# Side-chain swaps in an antibody against a helix-turn-helix protein

The surface covered by this antibody Fv was a largely hydrophobic patch on a helix-turn-helix domain-containing protein from Bacteroidota. Leucines from the target's helices lay beside its short C-terminal tail, with threonines, lysines and a tyrosine adding polar groups.

Target sequence: MELLNHQNVTKRDLLNFGNLLLAEFKSISNEEEKTAQWLKSSEVRKLLKISPGTLQNLRINGTLHYTRVGGIIYYKYDDIKKLLEM

Starting antibody: VH: EVQLLESGGGLVQPGGSLRLSCAASGFDFVTLRQSWVRQAPGKGLEWVSSIEMLEGSTYYADSVKGRFTISRDNSKNTLYLQMNSLRAEDTAVYYCARFTVNFGKGLKYDWVWGQGTTVTVSS VL: QAVLTQPASLSASPGASASLTCTLRSGINVGSYYIYWYQQKPGSPPQYLLRYKSDSDKQQGSGVPSRFSGSKDASANAGILLISGLQSEDEADYYCMIKHNNRLVFGGGTKLTVL

Computed backbone of the complex, before any changes:
Amino acid sequence: MELLNHQNVTKRDLLNFGNLLLAEFKSISNEEEKTAQWLKSSEVRKLLKISPGTLQNLRINGTLHYTRVGGIIYYKYDDIKKLLEM
Amino acid sequence: EVQLLESGGGLVQPGGSLRLSCAASGFDFVTLRQSWVRQAPGKGLEWVSSIEMLEGSTYYADSVKGRFTISRDNSKNTLYLQMNSLRAEDTAVYYCARFTVNFGKGLKYDWVWGQGTTVTVSS
Amino acid sequence: QAVLTQPASLSASPGASASLTCTLRSGINVGSYYIYWYQQKPGSPPQYLLRYKSDSDKQQGSGVPSRFSGSKDASANAGILLISGLQSEDEADYYCMIKHNNRLVFGGGTKLTVL
Repeated sequence: MELLNHQNVTKRDLLNFGNLLLAEFKSISNEEEKTAQWLKSSEVRKLLKISPGTLQNLRINGTLHYTRVGGIIYYKYDDIKKLLEM
Repeated sequence: EVQLLESGGGLVQPGGSLRLSCAASGFDFVTLRQSWVRQAPGKGLEWVSSIEMLEGSTYYADSVKGRFTISRDNSKNTLYLQMNSLRAEDTAVYYCARFTVNFGKGLKYDWVWGQGTTVTVSS
Repeated sequence: QAVLTQPASLSASPGASASLTCTLRSGINVGSYYIYWYQQKPGSPPQYLLRYKSDSDKQQGSGVPSRFSGSKDASANAGILLISGLQSEDEADYYCMIKHNNRLVFGGGTKLTVL
């Protein structure tokens, strides 16, 4: 029985939600694991030393992949490492 | 535009020490890696040491490990190389180099080099 | 057993093309690396020319003429710097470089003579 009154949920939506739920639990219990897995926009701006507008352009032009859950944008640390060529 | 200027070279006896500096100026980009590269007279380029942005990890060539220390002062935008226990084979021109990216120009990656500073290790 | 091997010298005529090779040692696959190329003239620091990983992942250095280009020869496990339309000012030393295990590794350099 569905609990819903809303649109269909895609497999990608479920995977994204699952990954971000895991990240939220890790951030509550161990900040070290959060840093190794997922970052929020403010953390990315600090790491890359860029403005919010530049980060938005990186998202829009597809240069930096992201996942959106509940209006919050998350970035994989490994994607940031690739952009820094590490 | 980035400009790099090395200083601190000179003549020193074997076993002596020198501290090289590399001041950076005039740029609007992100530095991903800072490196020292040397060139002995009439020889090719030899990587000496690097420090990278993300975790501040340092790396050294086997020929200098334990004798040289790379460091930086981000507030002065300056890279350093502390060279101890110098040997005749350390005689070279020492260049600093930066691997940089400009995110605002479609990921323009670049290597920028200084003019070099000469270190001579001789009795 | 050097990580990168370059021929010590190469000569070519003005207007011709020169193909400079940078061979990776056995056990390191050229396909996995950006190959960086530098030009150095006597008395000057090296100047960055370009990098090449694949035709879809390459980048020319600022102000570097398009007659300089990178490629790879997978069967020879080598990066290649092609200089077409050779000019006398192209006479210089050329170095390749890779980032390998967080170390920067330079080839021994090729002296290009334009006769």

All structures and changes in binding described here came from computer prediction, with no laboratory measurement. Antibody residues carry H: for the heavy chain or L: for the light chain, target residues have no prefix, and numbering runs sequentially along each chain.

In the starting model, CDR-H1 and CDR-H2 met at Leu84, while CDR-H3 covered Leu48, Ile50, Leu58 and Leu83. The light chain held Glu85 in the tail through a salt bridge from L:Arg51 and a hydrogen bond from L:Lys99 to its backbone. Each variant was made from, and compared with, the current lead, initially this starting design.

## H:Met53 to Tyr

Swapping H:Met53 to Tyr in CDR-H2 gave a variant that scored about level with the starting design. The methionine had rested against Leu47 and Leu84, but the variant could not be placed reliably, so whether the ring took over that role was unclear. The swap was not kept.

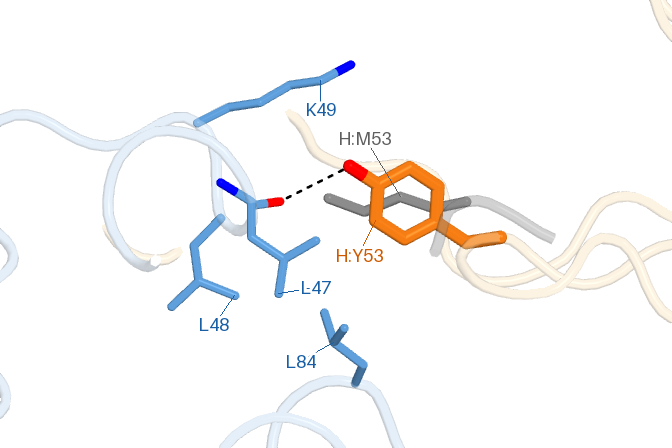
H:Met53 to Tyr, with the old side chain in gray, the new one in orange, and target residues Leu47, Leu48, Lys49 and Leu84 in blue. Here and below, any dashes link polar atoms that lie close in one sampled model; the discussion ignores those that don't recur across predictions.

## L:Tyr34 to Leu

With L:Tyr34 changed to Leu in CDR-L1, the antibody was predicted to bind worse. The tyrosine had only grazed Glu85, and the variant gave no dependable structure. So faint a contact did not explain the loss, and the tyrosine stayed.

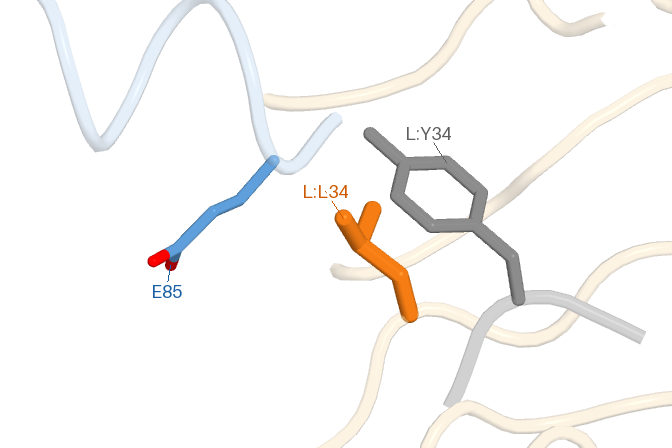
L:Tyr34 to Leu beside target Glu85.

## H:Leu54 to Ser

The CDR-H2 swap of H:Leu54 to Ser scored below the current lead and was dropped. The leucine had nestled among Leu47, Tyr77, Leu84 and Met86. The variant's placement was uncertain, but a small, polar serine probably could not cover these largely nonpolar side chains.

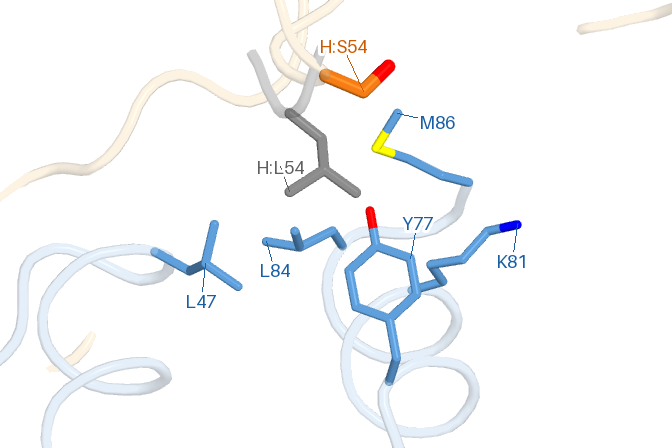
H:Leu54 to Ser, overlaid on the earlier pose, with target Leu47, Tyr77, Lys81, Leu84 and Met86.

## H:Tyr109 to Phe

Predicted binding worsened when H:Tyr109 in CDR-H3 became Phe. The tyrosine had hydrogen-bonded to the backbone of Leu83 and leaned on Glu85. Phenylalanine keeps the ring but lacks the hydroxyl, so the missing bond was the likely cause, although no reliable model emerged to confirm it. The tyrosine was retained.

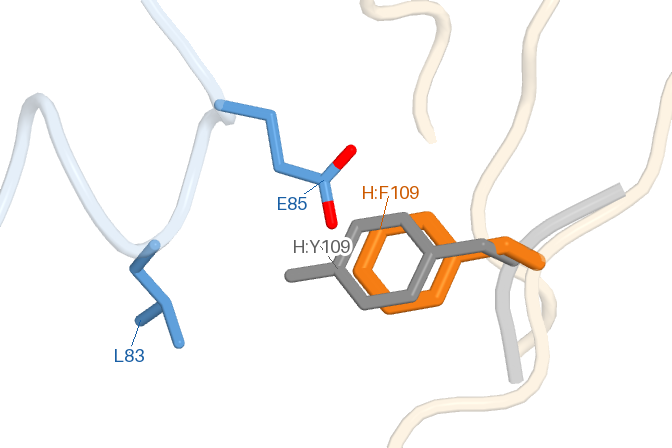
H:Tyr109 to Phe, overlaid on the earlier pose, with target Leu83 and Glu85.

## H:Gly104 to Asp and L:Leu104 to Glu

A variant combining H:Gly104 to Asp in CDR-H3 with L:Leu104 to Glu in CDR-L3 scored far above the starting design and became the current lead. Neither original residue had touched the target consistently. The aspartate formed a hydrogen bond with Thr54, whose hydroxyl is a natural partner for a carboxylate, while the glutamate just brushed Met86.

Elsewhere, H:Trp111, L:Tyr36 and L:Met97 all gained contact with Met86, giving the terminal methionine aromatic and nonpolar neighbours. Both the new bond and the better-enclosed tail may have helped, but the credit could not be divided between the swaps. Both were carried forward.

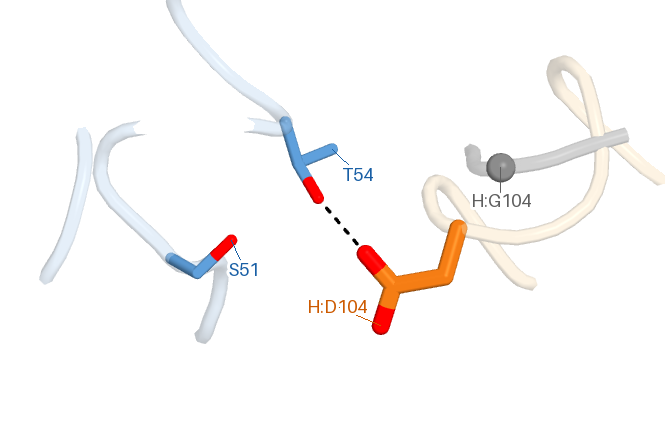
H:Gly104 to Asp beside target Ser51 and Thr54.

## H:Glu55 to Asp and H:Leu107 to Thr

Changing H:Glu55 to Asp in CDR-H2 and H:Leu107 to Thr in CDR-H3 put the variant far below the current lead. The glutamate had lightly touched Tyr77 and Lys81, and the leucine had lain against Thr63. Both replacements were shorter and may have fallen out of reach, but the complex was too uncertain to show this. Neither was kept.

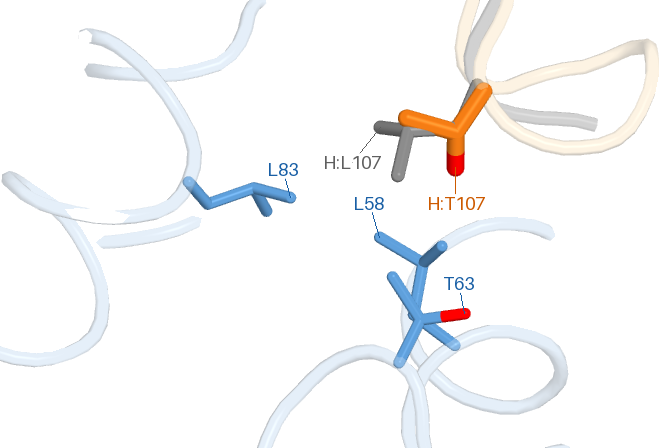
H:Leu107 to Thr with target Leu58, Thr63 and Leu83.

## H:Arg33 to Val and H:Phe103 to Ser

The variant pairing H:Arg33 to Val in CDR-H1 with H:Phe103 to Ser in CDR-H3 was predicted to bind far worse and was discarded. The arginine had flanked Met86, and the phenylalanine had sat among Leu48, Ile50 and Leu83. No trustworthy arrangement emerged for the variant. Taking a large ring out of an aliphatic cluster was plausibly costly, though the arginine swap may also have contributed.

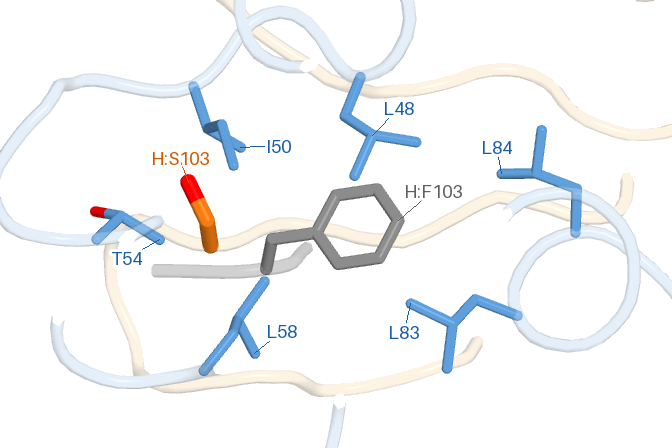
H:Phe103 to Ser, overlaid on the earlier pose, with target residues including Leu48, Ile50, Leu58 and Leu83.

## H:Leu107 to Ile and L:Tyr36 to Arg

Together, H:Leu107 to Ile in CDR-H3 and L:Tyr36 to Arg in CDR-L1 scored far below the current lead, which stood. The leucine had contacted Thr63 and the tyrosine Met86, while their replacements could not be located with confidence. A charged arginine may have suited the methionine less than an aromatic face did. Isoleucine also branches closer to the backbone than leucine, so neither swap could be blamed alone.

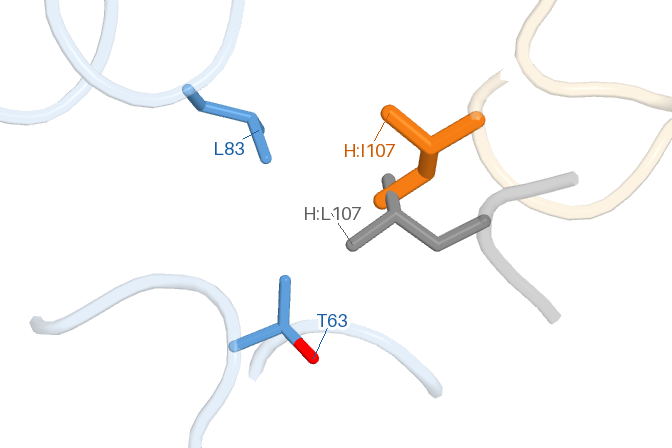
H:Leu107 to Ile with target Thr63 and Leu83.

## H:Arg33 to Ala and H:Glu55 to Asp

Far worse binding was predicted for H:Arg33 to Ala combined with H:Glu55 to Asp. The alanine only skimmed Met86, where the arginine had packed, and the aspartate lost the glutamate's light touch on Tyr77 and Lys81. Met86 also exchanged its contact with L:Met97 for a closer one with L:Glu104. Either shortened side chain could have accounted for the decline, and the pair was set aside.

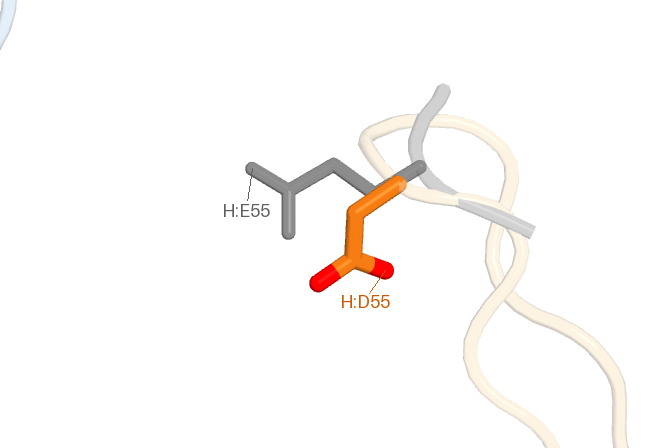
H:Glu55 to Asp, with the old binder overlaid on the new pose and no target residue near enough to be drawn.

## H:Glu55 to Asp

On its own, H:Glu55 to Asp scored far below the current lead and was rejected. The aspartate again made no consistent contact, whereas the glutamate had just reached Tyr77 and Lys81. With the charge unchanged, the likely difference was the reach of one methylene group. This swap could have sufficed to sink both double variants containing it, though that did not make its partners harmless.

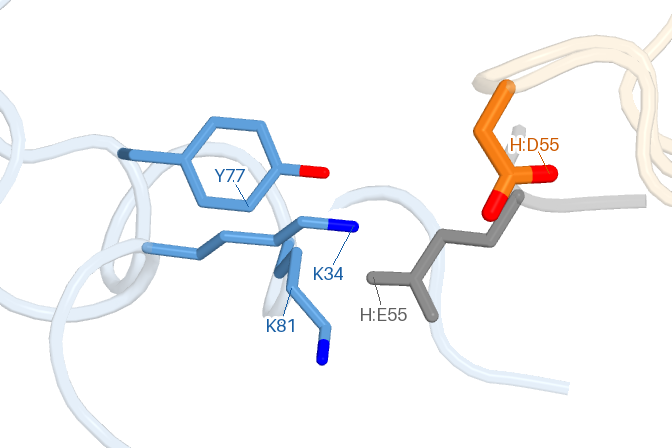
H:Glu55 to Asp with target Lys34, Tyr77 and Lys81.

## H:Glu55 to Val

After a swap of H:Glu55 to Val, the antibody was predicted to bind far worse, so the glutamate stayed. The variant found no well-defined position, and valine had no polar side-chain group to offer Tyr77 or Lys81. Taken with the aspartate result, this suggested a need for a carboxylate on a sufficiently long arm.

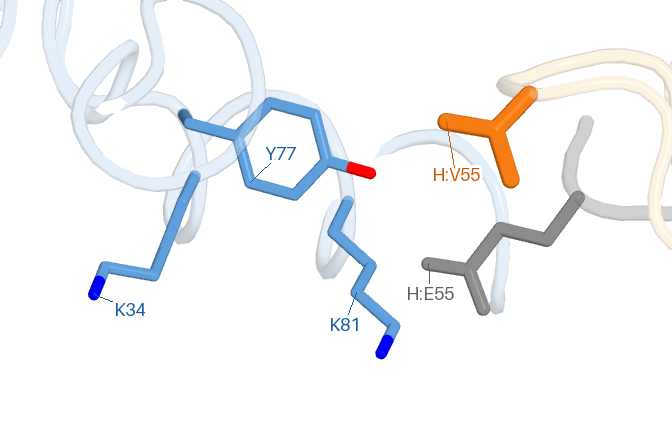
H:Glu55 to Val with target Lys34, Tyr77 and Lys81.

## H:Met53 to Tyr, revisited

Made in the design carrying H:Asp104 and L:Glu104, the swap of H:Met53 to Tyr scored above the current lead and was adopted. In this background the methionine had no stable hold on the target. The tyrosine hydrogen-bonded to the backbone of Leu47 and packed against Lys49 and Leu84, a combination suited to a ring tipped with a hydroxyl.

The same swap had made little difference in the starting design. One possible reason was that it had then replaced a methionine already in contact, whereas here it replaced an idle one.

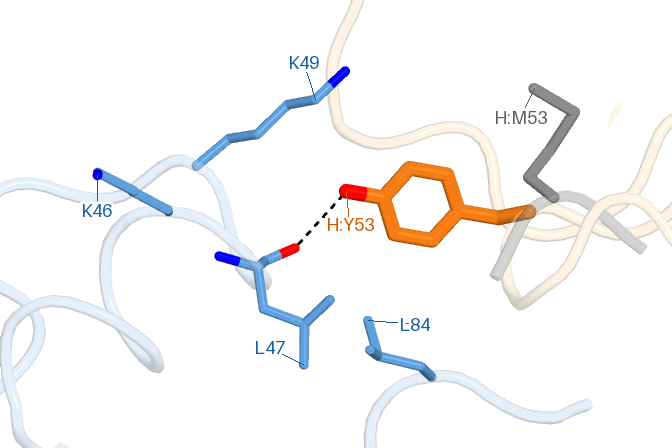
H:Met53 to Tyr with target Lys46, Leu47, Lys49 and Leu84.

## H:Arg33 to Thr and H:Phe103 to Glu

The variant with H:Arg33 to Thr and H:Phe103 to Glu fell far below the current lead and went no further. The arginine had bordered Met86, and the phenylalanine had touched Leu48, Ile50, Leu83 and Leu84. The new geometry was unresolved, but burying a carboxylate among those side chains would be expected to cost much. Its effect could not be separated from that of losing the arginine.

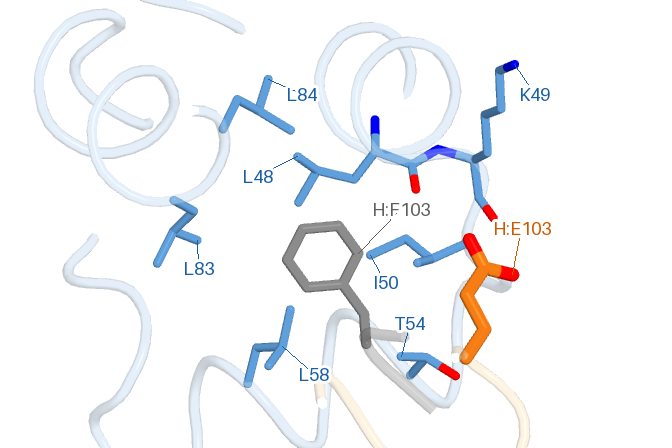
H:Phe103 to Glu, overlaid on the earlier pose, with target residues including Leu48, Ile50, Leu83 and Leu84.

## H:Leu32 to Ala

Trimming H:Leu32 to Ala in CDR-H1 gave a variant that was predicted to bind better, and it became the current lead. The alanine kept the leucine's contact with Leu84. The gains lay elsewhere, as H:Val30 met Leu48 and H:Leu54 settled against Leu47 and Tyr77. The bulkier leucine may have acted as a spacer, holding neighbouring residues off the target.

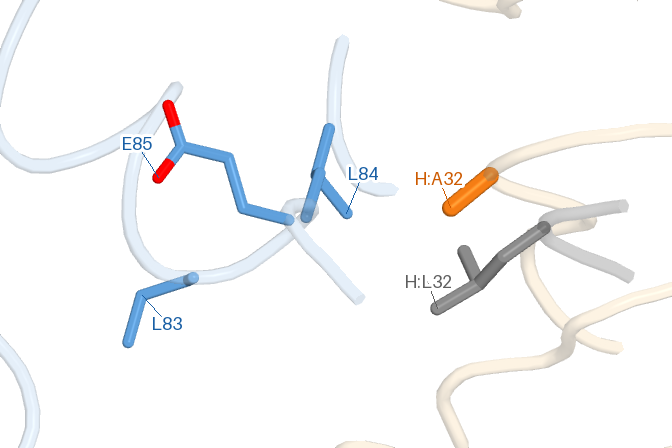
H:Leu32 to Ala with target Leu83, Leu84 and Glu85.

## H:Tyr109 to Met

The CDR-H3 swap of H:Tyr109 to Met scored far below the current lead and was not kept. The hydrogen bond to the Leu83 backbone disappeared, and the methionine made only glancing contact with Met86. H:Val101 left Leu84, and L:Tyr36 and L:Met97 left Met86.

New contacts did not compensate, although H:Asp104 reached Ile50 and bonded to the Ser51 backbone, and L:Tyr34 met Met86. As with phenylalanine at this position, the result suggested that the tyrosine hydroxyl helped to position the target.

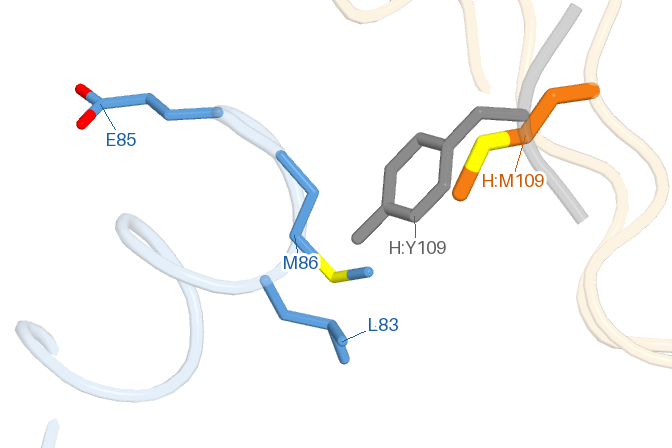
H:Tyr109 to Met with target Leu83, Glu85 and Met86.

## H:Phe99 to Leu

With H:Phe99 swapped to Leu in CDR-H3, the antibody was predicted to bind worse, and the phenylalanine remained. Both side chains lay against Met86, but in the variant H:Val101 lost Leu84 while H:Asp28 gained a salt bridge to Lys49. The ring may have supported nearby hydrophobic packing that was worth more than the added ion pair.

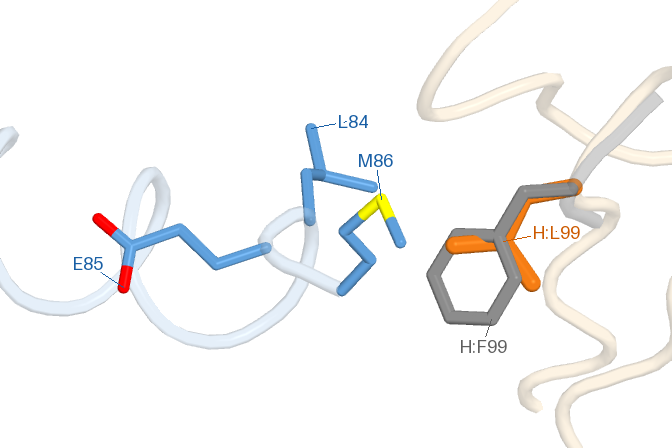
H:Phe99 to Leu with target Leu84, Glu85 and Met86.

## The resulting design

The best design overall carried H:Leu32 to Ala, H:Met53 to Tyr, H:Gly104 to Asp and L:Leu104 to Glu. It scored far above the start, and its interface was predicted with confidence.

Final antibody: VH: EVQLLESGGGLVQPGGSLRLSCAASGFDFVTARQSWVRQAPGKGLEWVSSIEYLEGSTYYADSVKGRFTISRDNSKNTLYLQMNSLRAEDTAVYYCARFTVNFDKGLKYDWVWGQGTTVTVSS VL: QAVLTQPASLSASPGASASLTCTLRSGINVGSYYIYWYQQKPGSPPQYLLRYKSDSDKQQGSGVPSRFSGSKDASANAGILLISGLQSEDEADYYCMIKHNNREVFGGGTKLTVL

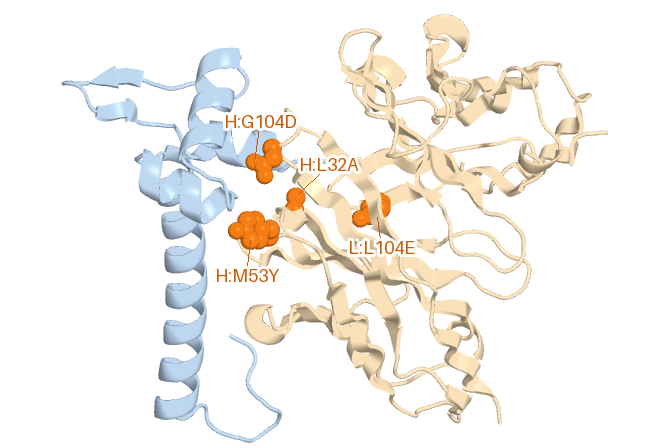
The whole final complex, with the target in pale blue, the antibody in pale orange, and side chains that differ from the start as orange spheres.

## What this target wants from a binder

The predictions favored hydrophobic cover for the target's leucines. In the final model, the ring of H:Phe103 spanned Leu48, Ile50, Leu58, Leu83 and Leu84, while H:Leu54 covered Leu47, Tyr77, Lys81 and Leu84. A small residue, H:Ala32, was preferred beside Leu84. Met86 was surrounded by the aromatics H:Phe99, H:Trp111 and L:Tyr36 and the long side chains of H:Arg33, L:Met97, L:Lys99 and L:Glu104.

They also favored polar groups with suitable reach. H:Tyr53 and H:Tyr109 bonded to the backbones of Leu47 and Leu83, respectively, and H:Glu55 finished with a hydrogen bond to Tyr77 and a salt bridge to Lys81. H:Asp104 bonded to Thr54, although it was never assessed apart from L:Glu104.

The predictions argued against shortening H:Glu55, putting a small polar residue in place of H:Leu54, removing the hydroxyl of H:Tyr109, or trading the rings of H:Phe99 or L:Tyr34 for leucine. Replacements of H:Arg33, H:Phe103, H:Leu107 and L:Tyr36 were also disfavored, but that evidence came only from paired swaps.